# Fitting an antibody Fv to a bacterial DUF2188 protein

This site on a bacterial DUF2188 domain-containing protein poses a mixed chemical problem. A helix exposes nonpolar side chains among arginines, while neighbouring loops offer carboxylates, amides and backbone. A binder has to cover the greasy surface while replacing the water it strips from polar groups.

Target sequence: MARTIYRVLPEGGDWKVTRSGTRLAGYARKDDAIDYGRRSALADQPSQLVISRADGTFETEYTYGNDPYPPPG

Starting Fv: VH: QVQLVQSGAEVKKPGASVKVSCKASGYTFTNYLIHWVRQAPGQGLEWVGWIDPKEGLTFYAQKFRGRVTMTRDTSISTAYMELSRLRSDDTAVYYCARKGNSGYRNALDYWGRGTLVTVSS VL: QAVLTQPPSVSGAPGQRVTISCTGSSSNIGAGNDVHWYQQLPGTAPKLLIYGNSNRPSGVPDRFSGSKSGTSASLAITGLQAEDEADYYCQSLDISLIGTVFGGGTQLTVL

Predicted complex (target, then binder):
């Protein structure tokens, strides 16, 4: 199954969080957008959080839902 | 075998606090969220919140914010839920459950047996 | 009130088929989120029965099946057995609440 993609993106001097392209929330501070995005992605695993720089270019990403031990049985 | 072993039953008076433990074994504790779910007598399941054991990050259902604190001790693979300012309607069985993150999607794939917390005057 | 709506009870005779509905909204099932089902036998913890709408974990008989359409999901049990007498809960993620939501539960009685 594909991972659900969360993005932290610049938005007119502010920051937004999207889920699969849909805007969920906006924040004045990048750190607040990252915190919201992290909590949302963790709750919705398997997922990925992709963080942009203020100029919209890629900064970093986090992957959630790495299960090295498949379910028993 | 994945197991979640919870602490024993508690009897409390209104206004007190309770701390329930959930010891995990059979998997890498820090790789999975632990959810807490409660069930009042004769009633359905009610989600309380989750903790990410890796960094200790938490998220609580709005009903419990300000009264619940979830923590963990990664050295003993144990999650904790503390509920303060107890009321009689907090009487319930409190379950911990592991959240799947790939193979079982994001289902609550393994559950503890529950801890009965009774709040009475 | 439970966020996901289930009938409070269903019943069937041994060998019969029963279904249990789970109705959500655009912020949970309708947002494309998976529905999971749990069986709770009397006096025990819930146990995962169906995950990802329609998948059975190892050890769950194929007479249990699940489906999802639109904002609703359904659990079907065929070849009903006395041991199936339990409470059944559906569960999904709600993106509006940013959290886990359960159905109110359905008590299955085997007559």
């Amino acid at each position: 199954m594909a991972r659900t993609i969360y993005r932290v993106l610049p938005e007119g001097g502010d920051w937004k969080v999207t889920r699969s392209g849909t805007r969920l929330a906006g924040y004045a501070r990048k750190d607040d957008a990252i915190d919201y995005g992290r909590r949302s992605a963790l709750a919705d695993q398997p997922s990925q959080l992709v963080i942009s720089r203020a100029d919209g270019t890629f900064e970093t990403e986090y992957t959630y839902g790495n299960d090295p031990y498949p379910p028993p049985g | 075998q994945v197991q979640l072993v919870q602490s024993g039953a508690e009897v409390k008076k209104p206004g007190a606090s309770v701390k329930v433990s959930c010891k995990a074994s059979g998997y890498t504790f820090t790789n999975y969220l632990i959810h807490w779910v409660r069930q009042a007598p004769g009633q359905g399941l009610e989600w309380v919140g989750w903790i990410d054991p890796k960094e200790g990050l938490t998220f609580y259902a709005q009903k419990f914010r300000g009264r619940v604190t979830m923590t963990r001790d990664t050295s003993i693979s144990t999650a904790y839920m503390e509920l303060s300012r107890l009321r009689s309607d907090d009487t319930a069985v409190y379950y911990c459950a592991r959240k799947g993150n790939s193979g079982y999607r994001n289902a609550l794939d393994y559950w503890g047996r529950g801890t009965l917390v009774t709040v009475s005057s | 009130q439970a966020v996901l709506t289930q009938p409070p009870s269903v019943s069937g005779a041994p060998g019969q088929r029963v279904t249990i509905s789970c109705t959500g909204s655009s912020s949970n099932i309708g947002a494309g989120n998976d529905v999971h089902w749990y069986q709770q036998l009397p006096g025990t913890a819930p146990k995962l029965l169906i995950y990802g709408n329609s998948n059975r974990p190892s050890g769950v008989p194929d007479r249990f099946s699940g489906s999802k359409s639109g904002t609703s999901a359904s659990l079907a049990i065929t070849g009903l057995q006395a041991e199936d007498e339990a409470d059944y809960y559906c569960q999904s993620l709600d993106i509006s609440l940013i959290g886990t939501v359960f159905g109110g539960g359905t008590q299955l009685t085997v007559l």

Every structure and outcome here reflects a computational prediction of the interface, with no laboratory measurement behind it. Numbering is sequential along each chain rather than by an antibody scheme. Binder residues carry VH or VL, and the others belong to the target. Each candidate is made from, and compared with, the best design so far, called the parent sequence.

## 1. VL Leu93 to Lys

In CDR-L3, this leucine rests against Asp44. With lysine, the modelled interface deteriorates sharply. No reliable pose emerges despite the complementary charges, perhaps because burying an ammonium group costs too much.

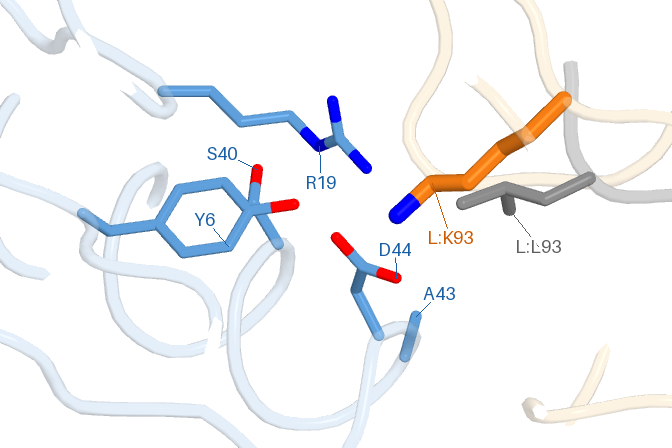
VL Leu93 (gray) to Lys (orange), with target Arg19, Ala43 and Asp44 in blue. Dashes in these pictures mark polar contacts in a single prediction; the text goes by what most predictions agree on, which may be fewer bonds.

## 2. VL Ile98 to His

Further along CDR-L3, isoleucine lies against helix residues Tyr36 and Ser40. The modelled interface deteriorates, and the docking becomes uncertain. A flat, polar imidazole probably replaces aliphatic packing poorly.

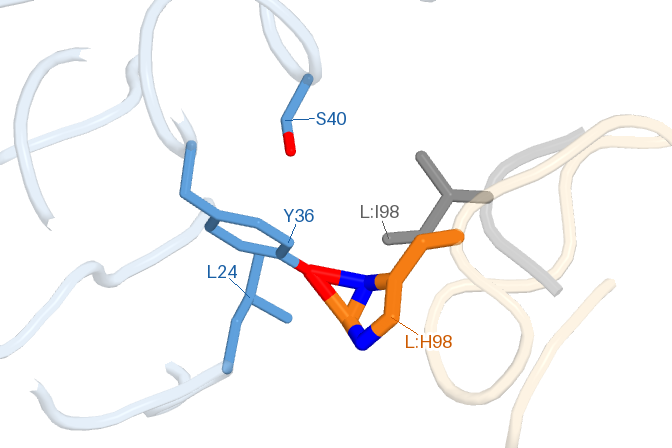
VL Ile98 to His, with target Leu24, Tyr36 and Ser40.

## 3. VH Leu57 to Val

This CDR-H2 leucine contacts Arg39. Shortening it improves the modelled interface, so valine enters the parent sequence. It meets Leu42 instead, while VL Ile98 picks up Arg39, suggesting that the helix seats more comfortably.

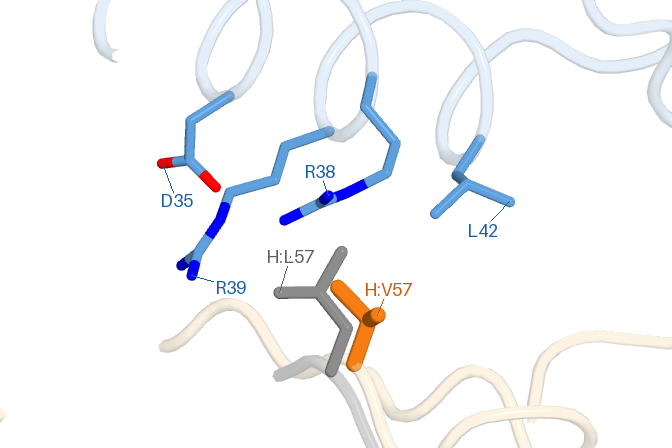
VH Leu57 to Val, with target Arg38, Arg39 and Leu42.

## 4. VL Leu93 to Tyr

The leucine now touches both Ala43 and Asp44. Tyrosine brings a large deterioration in the modelled interface, leaving no dependable pose. Since lysine also fails, the space likely favors a compact nonpolar residue.

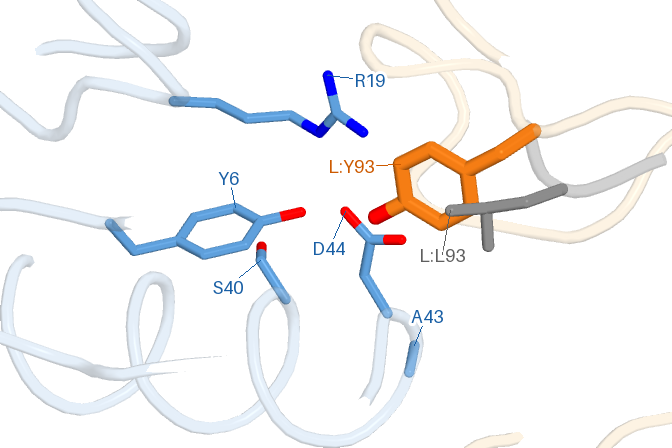
VL Leu93 to Tyr, with target Ser40, Ala43 and Asp44.

## 5. VH Trp50 to Phe

The CDR-H2 tryptophan spans Arg39, Leu42 and Ala43. Here the modelled interface deteriorates severely. The Fv cannot be placed with confidence, plausibly because the smaller ring covers too little of the helix.

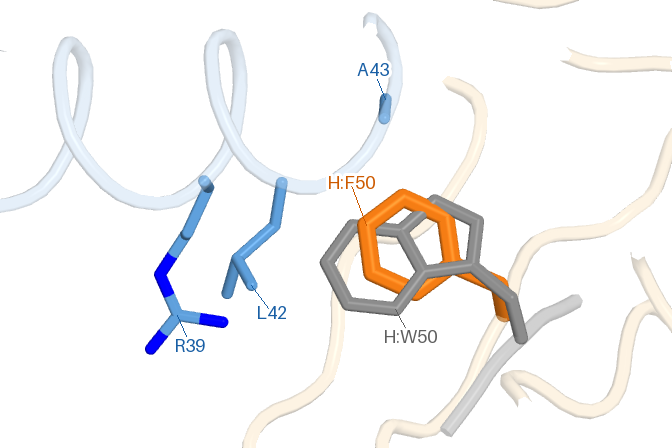
VH Trp50 to Phe, with target Arg39, Leu42 and Ala43.

## 6. VH Gly103 to His

This CDR-H3 glycine grazes Asp67 and Pro71. The modelled interface deteriorates greatly. Histidine reaches Pro70 and its neighbours gain hydrogen bonds, but VH Asn101 leaves Gln45 and Gly65, and VL Ala31 loses its backbone hydrogen bond to Arg19. The added bulk seems to force a costly rearrangement.

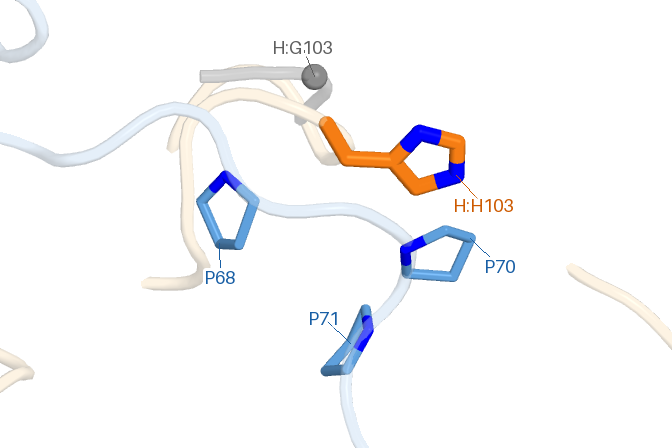
VH Gly103 to His, with target Pro68, Pro70 and Pro71.

## 7. VH Leu33 to Val

From CDR-H1, leucine lightly touches Leu42, Ala43 and Gln45. A steep deterioration of the modelled interface follows. Valine no longer reaches Ala43, and although VH Asp52 and VH Asn106 gain hydrogen bonds to Gln45, VH Asn101 again loses its packing. Leucine may help support CDR-H3.

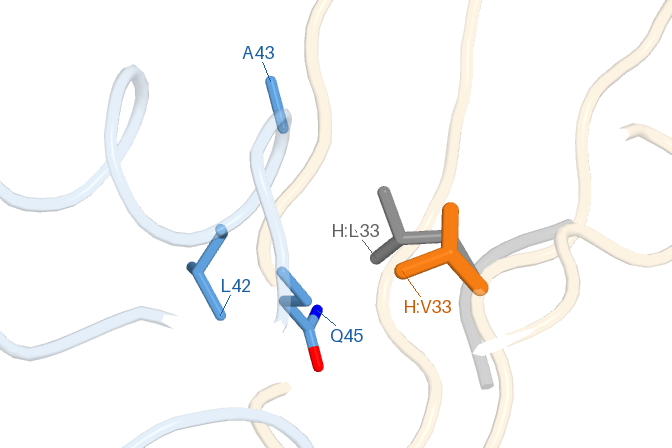
VH Leu33 to Val, with target Leu42, Ala43 and Gln45.

## 8. VH Ser102 to Gly and VH Arg105 to Ile

Both CDR-H3 residues make glancing contacts, serine with Asp67 and arginine with Met1, Gln45 and Pro46. With the pair replaced, the modelled interface deteriorates sharply. There is no trustworthy pose, and this candidate alone cannot separate the two effects.

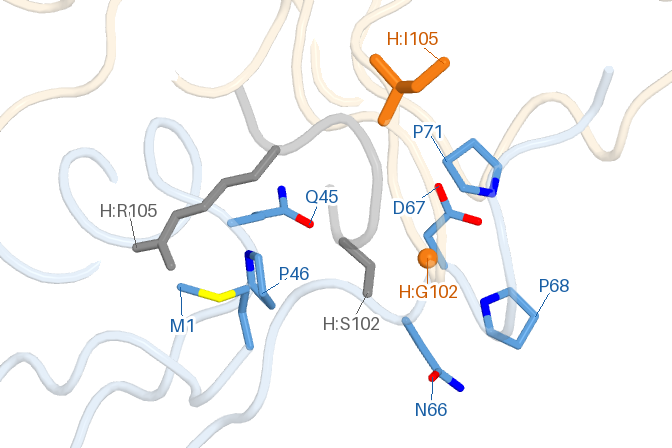
VH Ser102 to Gly and VH Arg105 to Ile, overlaid on the parent pose, with target Met1, Gln45, Pro46 and Asp67.

## 9. VH Arg105 to His and VH Asn106 to His

The arginine skims Met1, Gln45 and Pro46, and the asparagine brushes Ala43, Asp44 and Gln45. The modelled interface deteriorates heavily, with the docking unresolved. Adjacent rings might crowd the loop, though either substitution could be responsible.

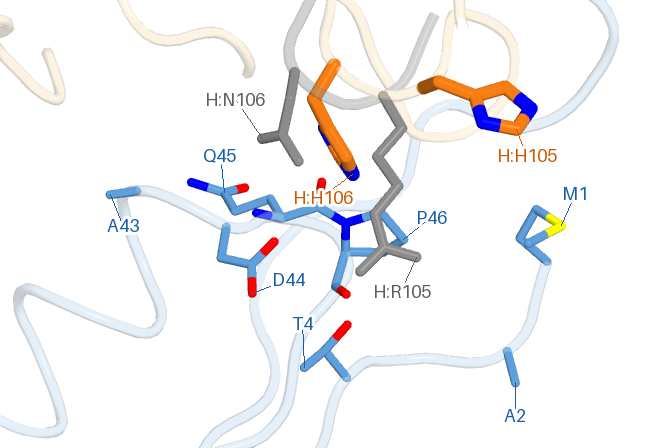
VH Arg105 and VH Asn106 to His, overlaid on the parent pose, with target Met1, Ala43, Asp44 and Gln45.

## 10. VH Ser102 to Gly

The serine, in marginal contact with Asp67, now changes alone. The modelled interface improves, and glycine is carried forward. It only skirts Asn66, Asp67 and Pro68, so the benefit may lie in backbone freedom. This points to VH Ile105 as the liability in candidate 8.

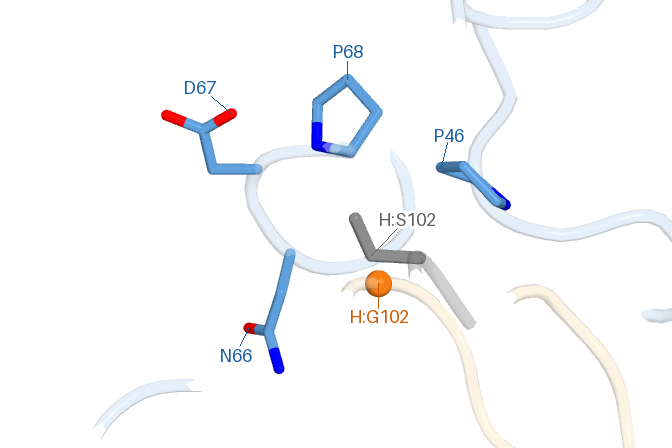
VH Ser102 to Gly, with target Asn66, Asp67 and Pro68.

## 11. VH Arg105 to Val

In the new parent sequence, this arginine just reaches Met1. Valine makes the modelled interface deteriorate drastically, and no convincing pose remains. So faint a contact cannot explain this, but valine and isoleucine are both nonpolar and β-branched, which may not suit the loop.

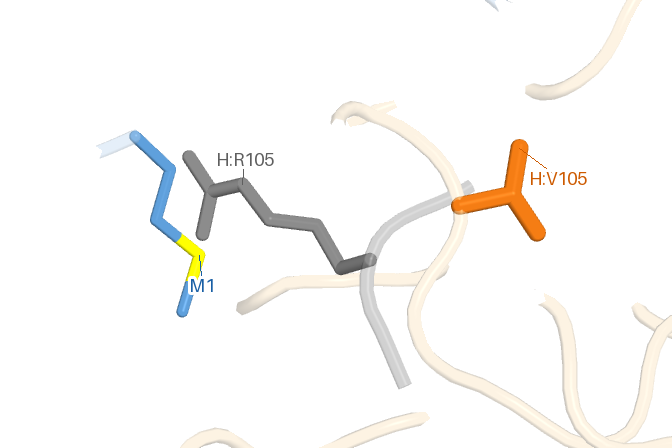
VH Arg105 to Val, overlaid on the parent pose, with target Met1.

## 12. VL Ile95 to Pro

This CDR-L3 isoleucine leans on the strand residue Arg19. The modelled interface deteriorates by a wide margin. Proline keeps that contact, but VL Ala31 loses its hydrogen bond to Arg19 and VL Leu93 leaves Ala43. A constrained backbone probably displaces its neighbours.

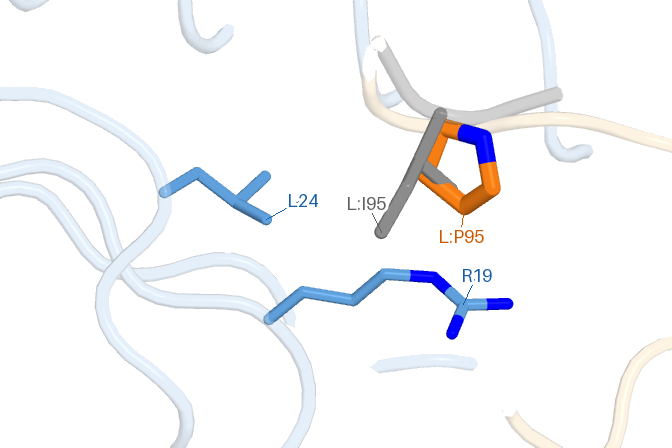
VL Ile95 to Pro, with target Arg19 and Leu24.

## 13. VH Thr58 to Lys and VL Pro57 to Leu

The CDR-H2 threonine grazes Arg39, while the CDR-L2 proline has no persistent target contact. Together the substitutions improve the modelled interface, and both join the parent sequence. Their own contacts are essentially unchanged, yet VH Arg105 gains hydrogen bonds to Thr4 and the backbones of Ala2 and Asp44. The effect looks indirect and cannot be assigned to either substitution.

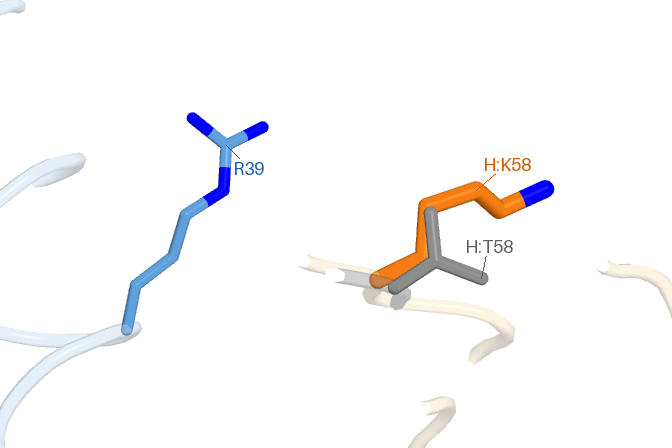
VH Thr58 to Lys, with target Arg39.

## 14. VL Ile95 to Phe

Isoleucine still sits against Arg19. With phenylalanine, the modelled interface deteriorates badly and lacks a settled pose. Taken with proline, this suggests a need for moderate aliphatic bulk on an ordinary backbone.

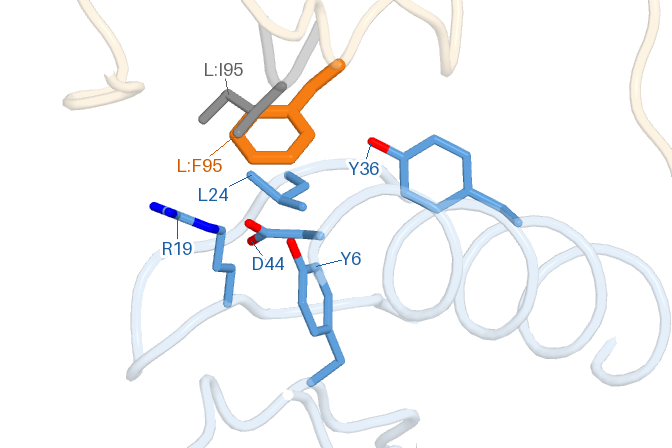
VL Ile95 to Phe, with target Arg19, Leu24 and Tyr36.

## 15. VH Asn101 to Asp

This CDR-H3 asparagine lies against Gln45 and Gly65 and hydrogen-bonds to Asn66, including backbone to backbone. The modelled interface deteriorates. Aspartate merely brushes Asp67, VH Tyr32 loses Asn66, and VH Arg105 loses its hydrogen bond and salt bridge to Asp44. Trading an amide donor for negative charge likely suits this acidic neighbourhood poorly.

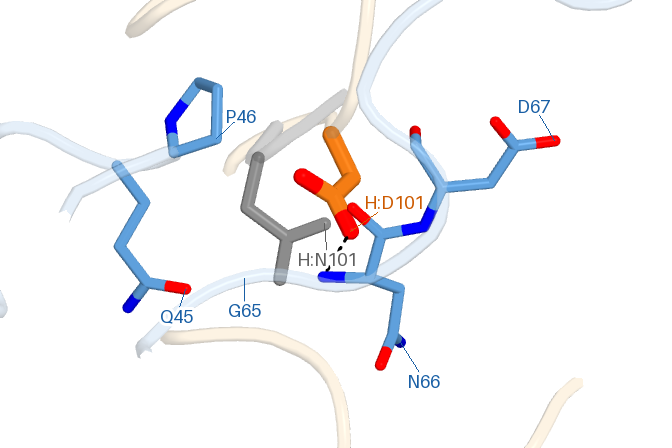
VH Asn101 to Asp, with target Gln45, Gly65, Asn66 and Asp67.

## 16. VH Arg105 to His

The arginine now hydrogen-bonds to Thr4 and the backbones of Ala2, Asp44 and Pro46, forms a salt bridge with Asp44, and lies along Gln45 and Pro46. The modelled interface holds roughly steady, and the parent sequence keeps arginine.

Histidine rests on Met1, while hydrogen bonds from VH Tyr32, VH Lys99 and VH Asn106 disappear. The contacts do not explain this tolerance. It casts suspicion on VH His106 in candidate 9, although the parent sequence there is different.

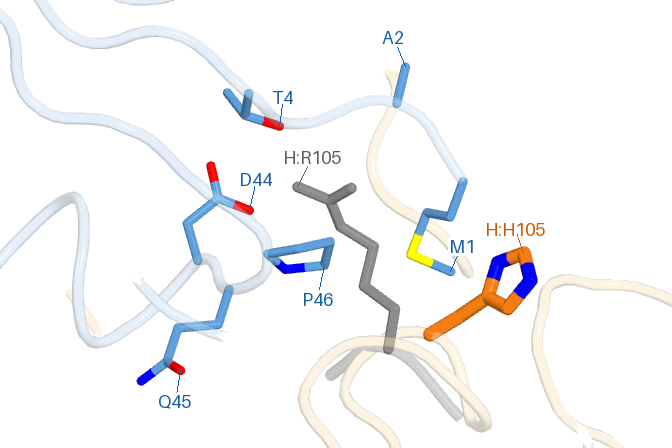
VH Arg105 to His, with target Met1, Thr4, Asp44 and Pro46.

## What this target wants

The best design comes from candidate 13 and combines VH Leu57 to Val, VH Thr58 to Lys, VH Ser102 to Gly and VL Pro57 to Leu. Its interface is confidently predicted and greatly improved over the start.

Final Fv: VH: QVQLVQSGAEVKKPGASVKVSCKASGYTFTNYLIHWVRQAPGQGLEWVGWIDPKEGVKFYAQKFRGRVTMTRDTSISTAYMELSRLRSDDTAVYYCARKGNGGYRNALDYWGRGTLVTVSS VL: QAVLTQPPSVSGAPGQRVTISCTGSSSNIGAGNDVHWYQQLPGTAPKLLIYGNSNRLSGVPDRFSGSKSGTSASLAITGLQAEDEADYYCQSLDISLIGTVFGGGTQLTVL

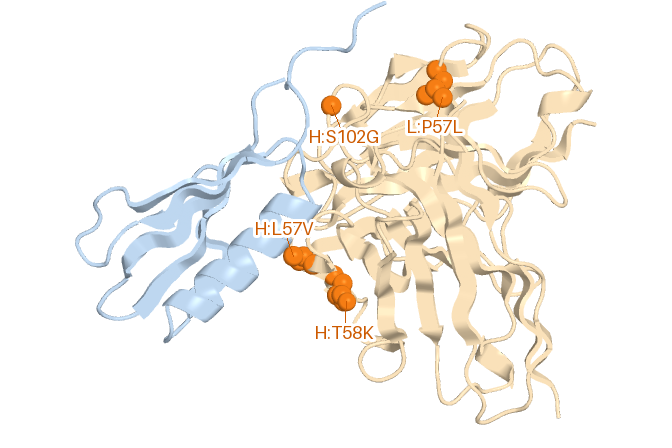
The final complex, with the target pale blue, the binder pale orange and side chains that differ from the start as orange spheres.

On the helix, the predictions favor closely sized nonpolar residues: broad VH Trp50, short VH Val57, and aliphatic VL Leu93 and VL Ile98, with VH Leu33 kept at full length. Arg19 is held by packing from VL Ile95 and hydrogen bonds from VL Asn33 and the VL Ala31 backbone.

Against the target's loops, they favor a neutral amide at VH 101 and glycines at VH 102 and 103. VH 105 takes arginine, with histidine tolerated in the final background. VH Lys58 and VL Leu57 are supported only as a pair.

The predictions argue against lysine or tyrosine at VL 93, rings at VL 95 or 98, a smaller aromatic at VH 50, negative charge at VH 101 and β-branched hydrophobes at VH 105.